The starting design is a 91-residue minibinder against a putative pre-16S rRNA nuclease from an unclassified cyanobacterium.

Target: MTVPSHRGGVSVSRLLGLDYGKKRIGLALSDPLGMFATGLVTVEGRSEADRLSQVVAVVREHEVGHVVVGLPMRTDGGQGALVPDIRKFIKRLQAEVSVGVSWEDERYTSQVAEQALRAAGKKPSRDKGLVDKTAAALILQQYLDRLSAT

Starting design: MSLREEARRAFEEAKALVGPDWSSFRASEEAIVFEFRESSPSSGEGGRSHFWFILDKGRAVVFMETSDPKMREKFERLLRRFKRLYLRVRR

Backbone model:
């Protein structure tokens, strides 16, 4: 007996968490039920075009319908230095794929990611890619938790 | 029932789901960590399969790496099993 695929006729799009960096972009993906965010991959390349191409491939492979982007605000409430770069990147992404975008405050997510990884016995200073995709997962989880709270 | 006892029960259920070739459960005073790493290579690229579920200060951090669709399905079933534990800790 084959297990039927999702038969409701309703597309269950995945959500992608995105932790932008100039060198590396951390990515996380929602589970099919939208309960948990999981770190997926950290993309890197020598150019923004390389990183964009990899993110586009991820969006297409996983049929992502919505991207949750970390917004690096300063603790005084001002915009972080990367915000213009992030907006430009997202504009380019939306030109390549059809996705909605939401923004999440990420002022402390890298710090929280490092703390959780250390508690798990990992050495974040030795694996920046792991930190990046963990931070992307925290960004996306924050968004998912707000949706479930209603 | 203590959180540690509940976590150990959840770990044993998870082990049954992923199979006997998977092992790792860690608990520290600061966090509970479920880590499933393939103990021996499987055919194809499945030897890189790795799953973490970390509960730390009421937050869940999940990491899932696999190129094997069958293993991805198993990891997603693990997430459904851990949902009850997360909902208790989150509150």
């Amino acid at each position: 007996m084959t297990v039927p695929s999702h038969r409701g006729g309703v597309s269950v799009s995945r959500l992608l968490g995105l932790d932008y960096g100039k060198k590396r972009i951390g990515l996380a993906l929602s589970d099919p039920l939208g309960m948990f965010a999981t770190g997926l991959v950290t993309v890197e390349g020598r150019s923004e075009a390389d990183r964009l191409s990899q993110v586009v491939a991820v969006v297409r492979e996983h049929e992502v319908g919505h991207v949750v982007v970390g917004l690096p605000m300063r603790t005084d409430g001002g915009q972080g230095a990367l915000v213009p770069d992030i907006r430009k990147f997202i504009k380019r992404l939306q030109a390549e794929v059809s996705v909605g975008v939401s923004w999440e405050d990420e002022r402390y997510t890298s710090q929280v990611a490092e703390q959780a990884l250390r508690a798990a016995g990992k050495k974040p200073s030795r694996d920046k890619g792991l930190v990046d995709k963990t931070a992307a997962a925290l960004i996306l989880q924050q968004y998912l938790d707000r949706l479930s709270a209603t | 029932m203590s959180l540690r006892e509940e976590a150990r029960r959840a770990f044993e259920e998870a082990k049954a789901l992923v199979g006997p070739d998977w092992s790792s459960f860690r608990a520290s005073e600061e966090a509970i960590v479920f880590e499933f790493r393939e103990s021996s290579p499987s055919s194809g690229e499945g030897g890189r399969s790795h799953f973490w579920f970390i509960l730390d200060k009421g937050r869940a951090v999940v990491f899932m790496e696999t190129s094997d669709p069958k293993m991805r399905e198993k990891f997603e079933r693990l997430l459904r099993r851990f949902k009850r534990l997360y909902l208790r800790v989150r509150r």

The binder's fourth strand pairs with the target backbone at G39, through V62 and M64. Its sheet rests against the target's helical residues A116, A120, L130 and K133. Its second helix covers the target's P32, L33, M35 and F36, flanked by salt bridges from binder E76 to target R14 and from binder R90 to target D145.

All structures and binding changes here are computed, with nothing measured in the lab. Each variant mutates the binder and is compared with the parent sequence, the best design up to that point.

## Variant 1: E35H, E65L

True or false: the E35H/E65L variant and the parent sequence bind about equally?

Prediction: False; the variant binds worse. In the parent, strand residues E35 and E65 only graze the target's K122 and K133, respectively. The variant has no reliable pose. Losing acids near lysines may cost some attraction, though such faint contacts explain little.

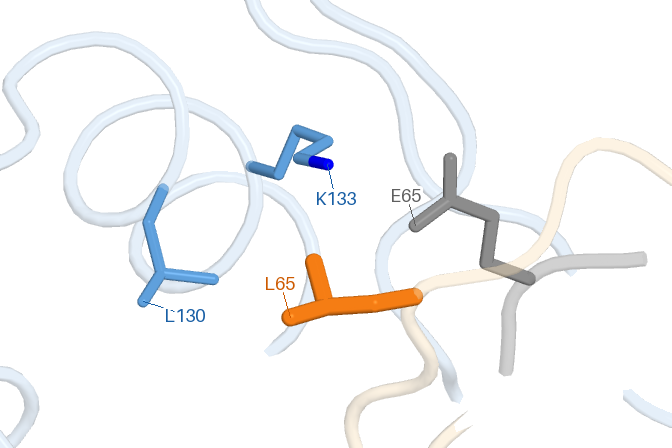
E65L beside target L130 and K133, with the old side chain gray, the new one orange and target residues blue. Throughout, dashed lines are the polar contacts of just the one model drawn; the text follows the consensus of the predictions, so the two can differ.

## Variant 2: F63L, Y86E

How does the F63L/Y86E variant fare against the parent?

Prediction: It fares far worse, with no dependable placement. F63, on strand 4, lies against target L130 and K133. Helix residue Y86 covers target M35 and F36 and hydrogen-bonds to D145. Glutamate would remove that ring and face an acid, a plausible but unisolated cause.

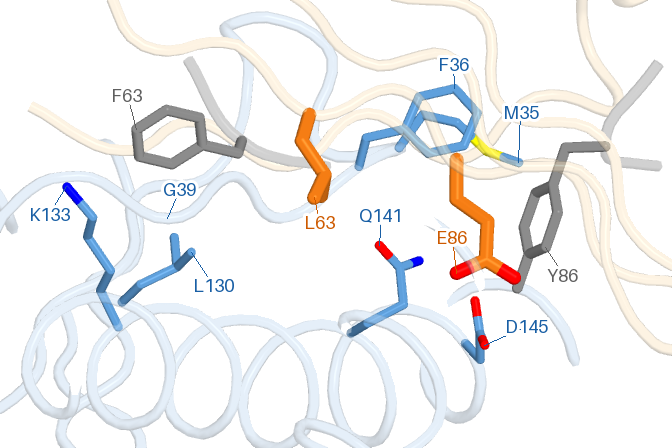
F63L and Y86E overlaid on the parent's pose, with target M35, F36, L130, K133 and D145.

## Variant 3: A60F, L79Y, Y86E

Is the A60F/L79Y/Y86E variant worse at binding than the parent?

Prediction: Yes, much worse, and its pose is uncertain. All three original residues touch target F36. Larger rings at 60 and 79 may crowd it, but the recurring Y86E could also account for the loss.

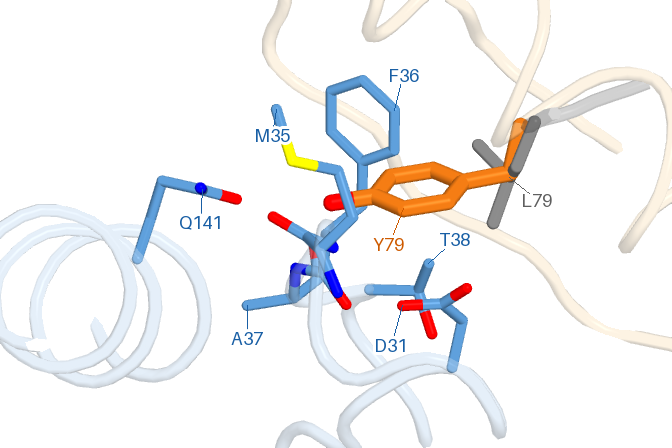
L79Y overlaid on the parent's pose, near target M35, F36 and T38.

## Variant 4: F63V

What is the verdict on F63V?

Prediction: Beneficial. Phenylalanine's packing against target L130 and K133 gives way to light contact with L117, L130 and T134, and binder W52 loses target L117. Contacts alone don't explain the gain. Valine favors strands, and its smaller size may let the sheet sit more comfortably. F63V joins the parent sequence.

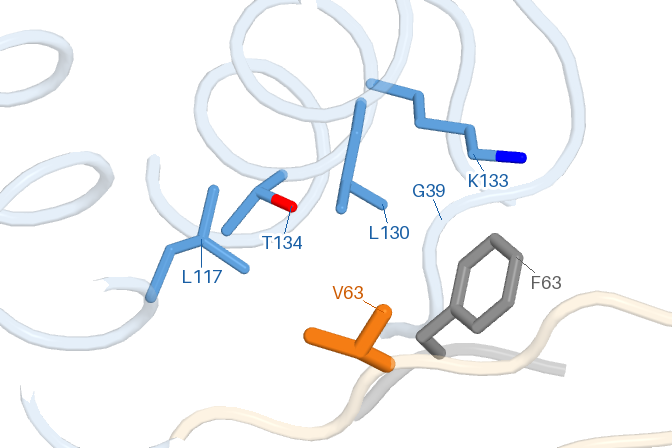
F63V among target L117, L130, K133 and T134.

## Variant 5: R26V, R72F, K83I

Would R26V, R72F and K83I together improve the binder?

Prediction: Probably not; it looks worse. On strand 1, R26 hydrogen-bonds to the target backbone at A119 and A120, while valine makes no lasting contact. On helix 2, R72F trades hydrogen bonds with target T38 and G39 for packing against H62, and K83I loosens contact with target M35. The lost hydrogen bonds may matter, but the mutations can't be separated.

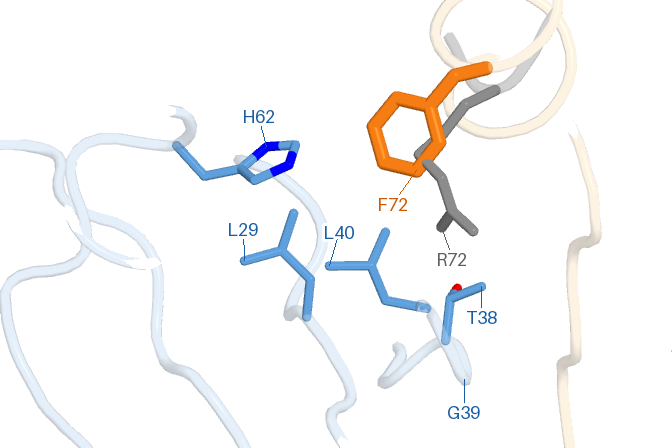
R72F near target T38, G39, L40 and H62.

## Variant 6: I54W

True or false: the I54W variant and the parent bind about equally?

Prediction: False; the variant binds far worse. I54, on strand 3, fits against target A116 and A120. Tryptophan keeps only A116, which binder V61 loses, and a new hydrogen bond from binder H50 to target K122 doesn't compensate. The large ring probably disturbs a close fit over these alanines.

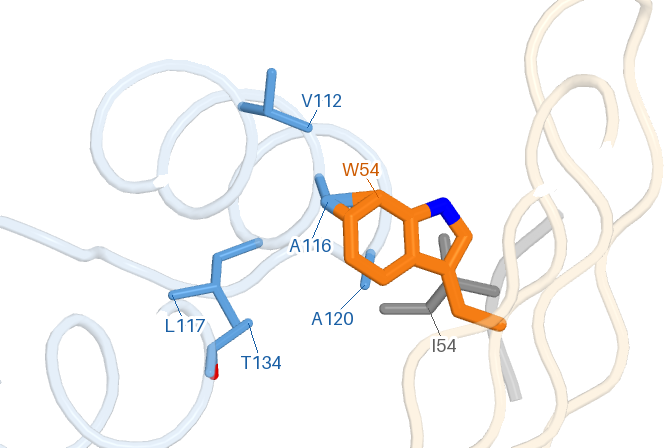
I54W beside target A116, L117 and A120.

## Variant 7: M64H, L79H

How does the M64H/L79H variant compare with the parent?

Prediction: It fares much worse, without a trustworthy pose. M64 rests on target T38 and L79 on target F36. Histidine is more polar and differently shaped, so either substitution could spoil this packing.

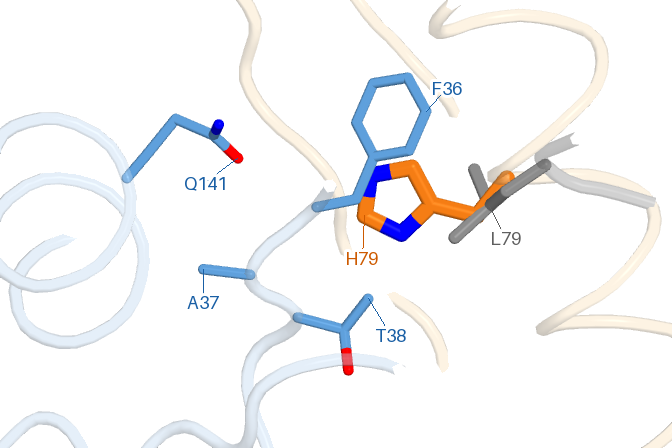
L79H overlaid on the parent's pose, beside target F36, A37 and T38.

## Variant 8: R26L, V62L, E76D

Is the R26L/V62L/E76D variant worse at binding than the parent?

Prediction: Yes, far worse, with no clear docking position. Leucine cannot reproduce R26's side-chain hydrogen bonds, V62L reshapes a strand residue lying on target T38, and E76D shortens the acid paired with target R14. Which matters most is unresolved.

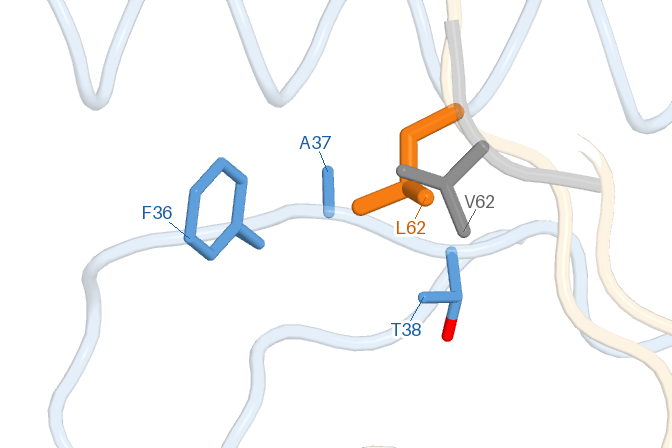
V62L next to target F36, A37 and T38.

## Variant 9: E76K

What is the verdict on E76K?

Prediction: Strongly detrimental. E76 forms a salt bridge with target R14 and leans on D31 and P32; with lysine, the complex has no reliable arrangement. The charge reversal probably replaces attraction to R14 with repulsion.

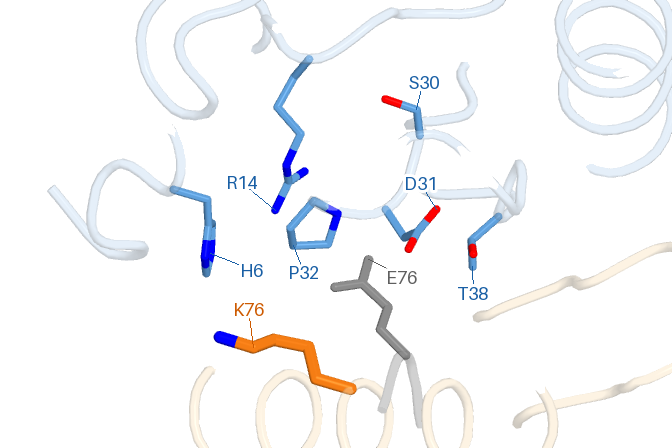
E76K near target R14, D31 and P32.

## Variant 10: W52Y, R72P

Would W52Y with R72P make the binder better?

Prediction: Probably not; it looks far worse, and its placement is unclear. Tyrosine offers less surface than W52, which covers target A120 and K122 from strand 3. Proline cannot make R72's hydrogen bonds and may distort helix 2. Either could be responsible.

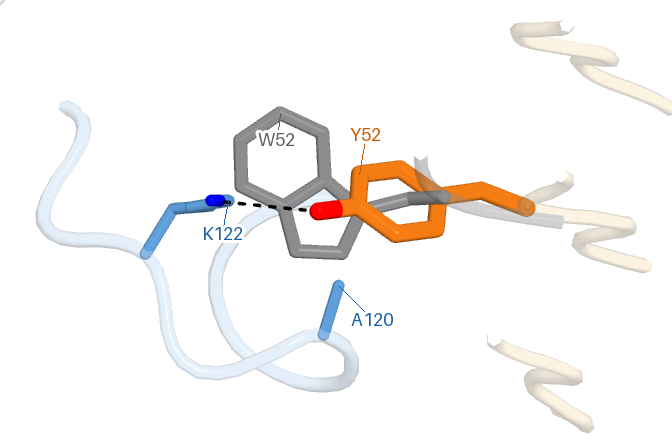
W52Y beside target A120 and K122.

## Variant 11: R26Q, K57H, R72D

True or false: the R26Q/K57H/R72D variant and the parent bind about equally?

Prediction: False; the variant binds much worse. Q26 merely brushes target A120, loop residue 57 loses its faint touch on target Q115, and D72 has no persistent partner. Binder R80 and K83 gain contacts around target M35, but E76's salt bridge to target R14 disappears, suggesting that the helix shifts.

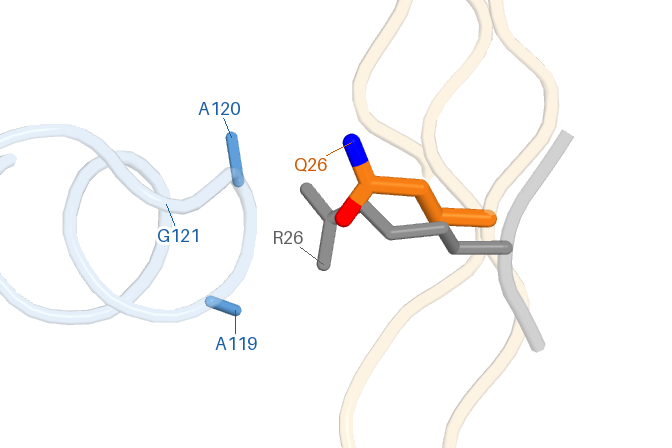
R26Q near target A119, A120 and G121.

## Variant 12: R72E, R80Q

How does the R72E/R80Q variant fare against the parent?

Prediction: It fares worse. Q80 keeps arginine's contact with target L33 and adds a hydrogen bond to D31. However, E72 gives up target T38, G39 and L40, only skimming H62, and binder R26 loses its bond to target A120. These losses may outweigh the gain.

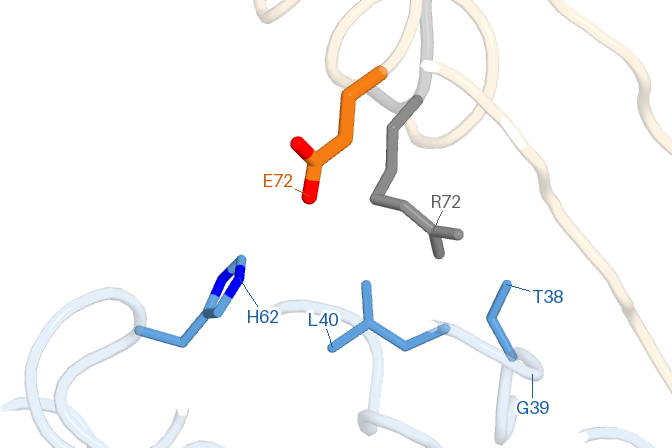
R72E near target T38, G39, L40 and H62.

## Variant 13: D56Y, R80M

Is the D56Y/R80M variant worse at binding than the parent?

Prediction: No, it's far better. On strand 3, D56 hardly reaches target Q115 and A116, whereas tyrosine spreads across V112, Q115, A116 and A119, though binder R59 loses target V112. M80 extends arginine's contact with target L33 to D31 and F36. Both plausibly bury more nonpolar surface, so neither gets sole credit. Both are carried forward.

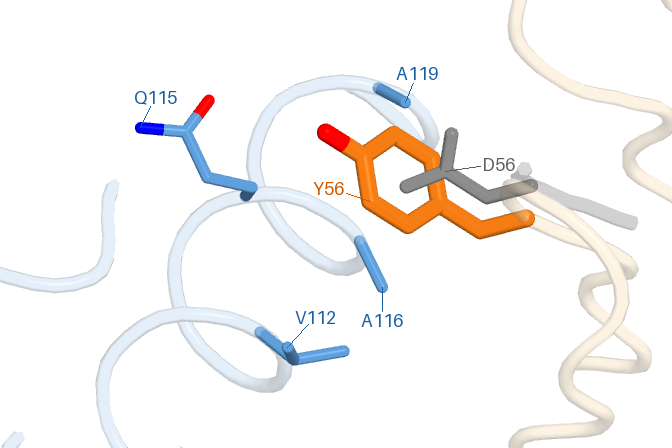
D56Y against target V112, Q115, A116 and A119.

## Variant 14: F53L, R72L, E76D

What is the verdict on F53L, R72L and E76D together?

Prediction: Beneficial. In this parent, R72 only grazes target L40, so replacing it may cost little, and leucine settles against target R14. D76 keeps the R14 salt bridge and adds packing on target D31 and P32. On strand 3, F53L gives up target F36.

Nearby, binder V63 gains target K133 and T134, while M64 loses target T38 but regains its backbone bond to G39. The gain belongs to the combination, though it shows that E76D, also in variant 8, can be tolerated. All three mutations enter the parent sequence.

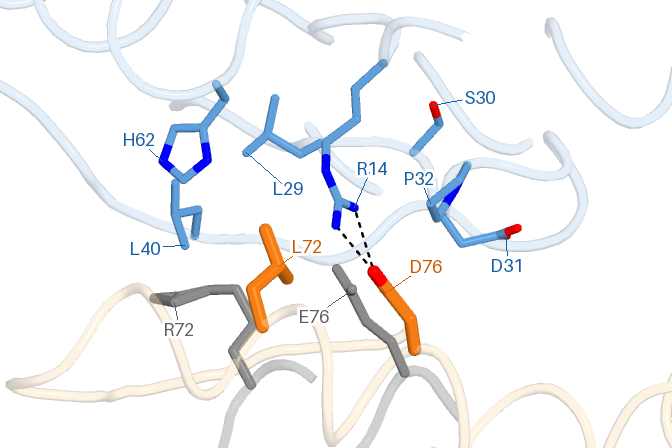
E76D and R72L around target R14, D31, P32 and L40.

## Variant 15: P69K

Would P69K make the binder better?

Prediction: Probably not; it looks unchanged. On helix 2, a glancing contact with target E61 becomes a salt bridge. Water may compete for this pair, leaving little net benefit. The parent stays.

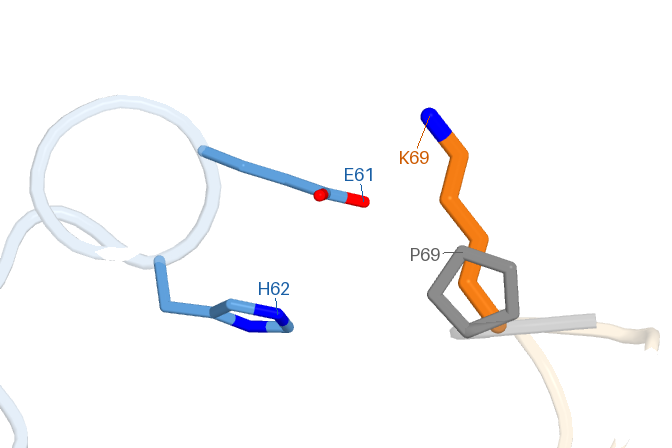
P69K beside target E61 and H62.

## Variant 16: L17A, P20A, K83P

True or false: the L17A/P20A/K83P variant and the parent bind about equally?

Prediction: False; the variant binds far worse. Positions 17, in helix 1, and 20, in a loop, have no stable target contact before or after. K83P weakens contact with target M35, binder A60 loses target F36, and Y86 and R90 stop packing against target D145. Proline may bend helix 2, although the alanines could also affect the fold.

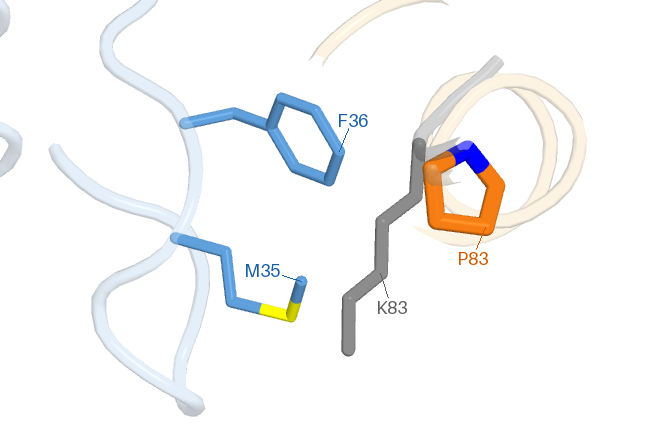
K83P next to target M35 and F36.

## Variant 17: F51L, P69K

How does the F51L/P69K variant compare with the parent?

Prediction: It fares about equally. Strand position 51 goes from no lasting contact to brushing target T38. K69 now leans on target E61, and binder M64 gains target T38 and L40. These additions bring no evident advantage, so neither mutation is kept.

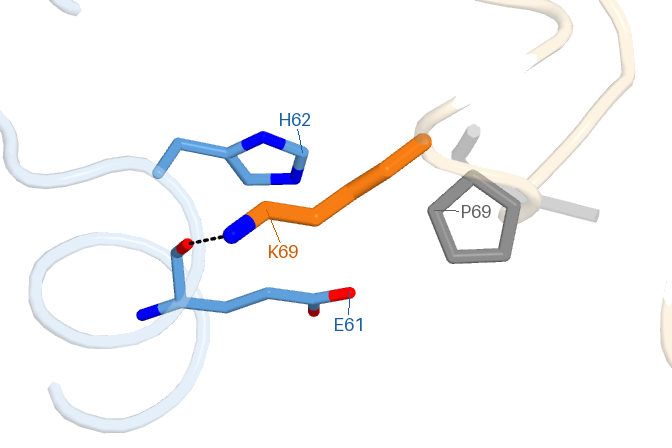
P69K near target E61 and H62.

## The resulting design

The best design is variant 14, carrying F53L, D56Y, F63V, R72L, E76D and R80M. It is predicted to bind far better than the start, with a confidently modelled interface.

Final design: MSLREEARRAFEEAKALVGPDWSSFRASEEAIVFEFRESSPSSGEGGRSHFWLILYKGRAVVVMETSDPKMLEKFDRLLMRFKRLYLRVRR

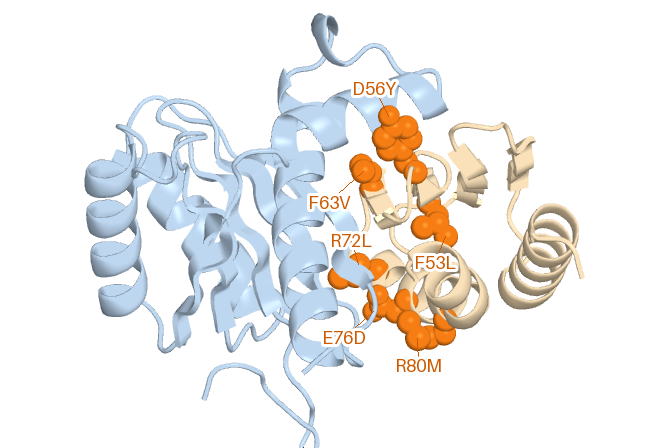
The final complex, with the target pale blue, the binder pale orange and side chains that differ from the start as orange spheres.

## What this target wants

On the binder's sheet, the predictions favor V62 and M64 pairing with target G39, valine over phenylalanine at 63, and compact I54 against target A116 and A120. The best design also has broad rings in W52, against target K122, and Y56, along target V112 to A119, while R26 hydrogen-bonds to the target backbone.

On helix 2, they favor an acid at 76 facing target R14, with leucine accepted at 72 beside it. L79, M80 and Y86 supply nonpolar cover for target F36, K83 rests on target M35, and Y86 and R90 provide polar partners for target D145.

The clearest things to avoid are tryptophan at 54 and lysine at 76, each tested alone. Glutamate at 86, proline at 72 or 83, and replacements for R26 or L79 also look unfavorable, though only in combinations. An extra salt bridge to target E61 brings no predicted gain.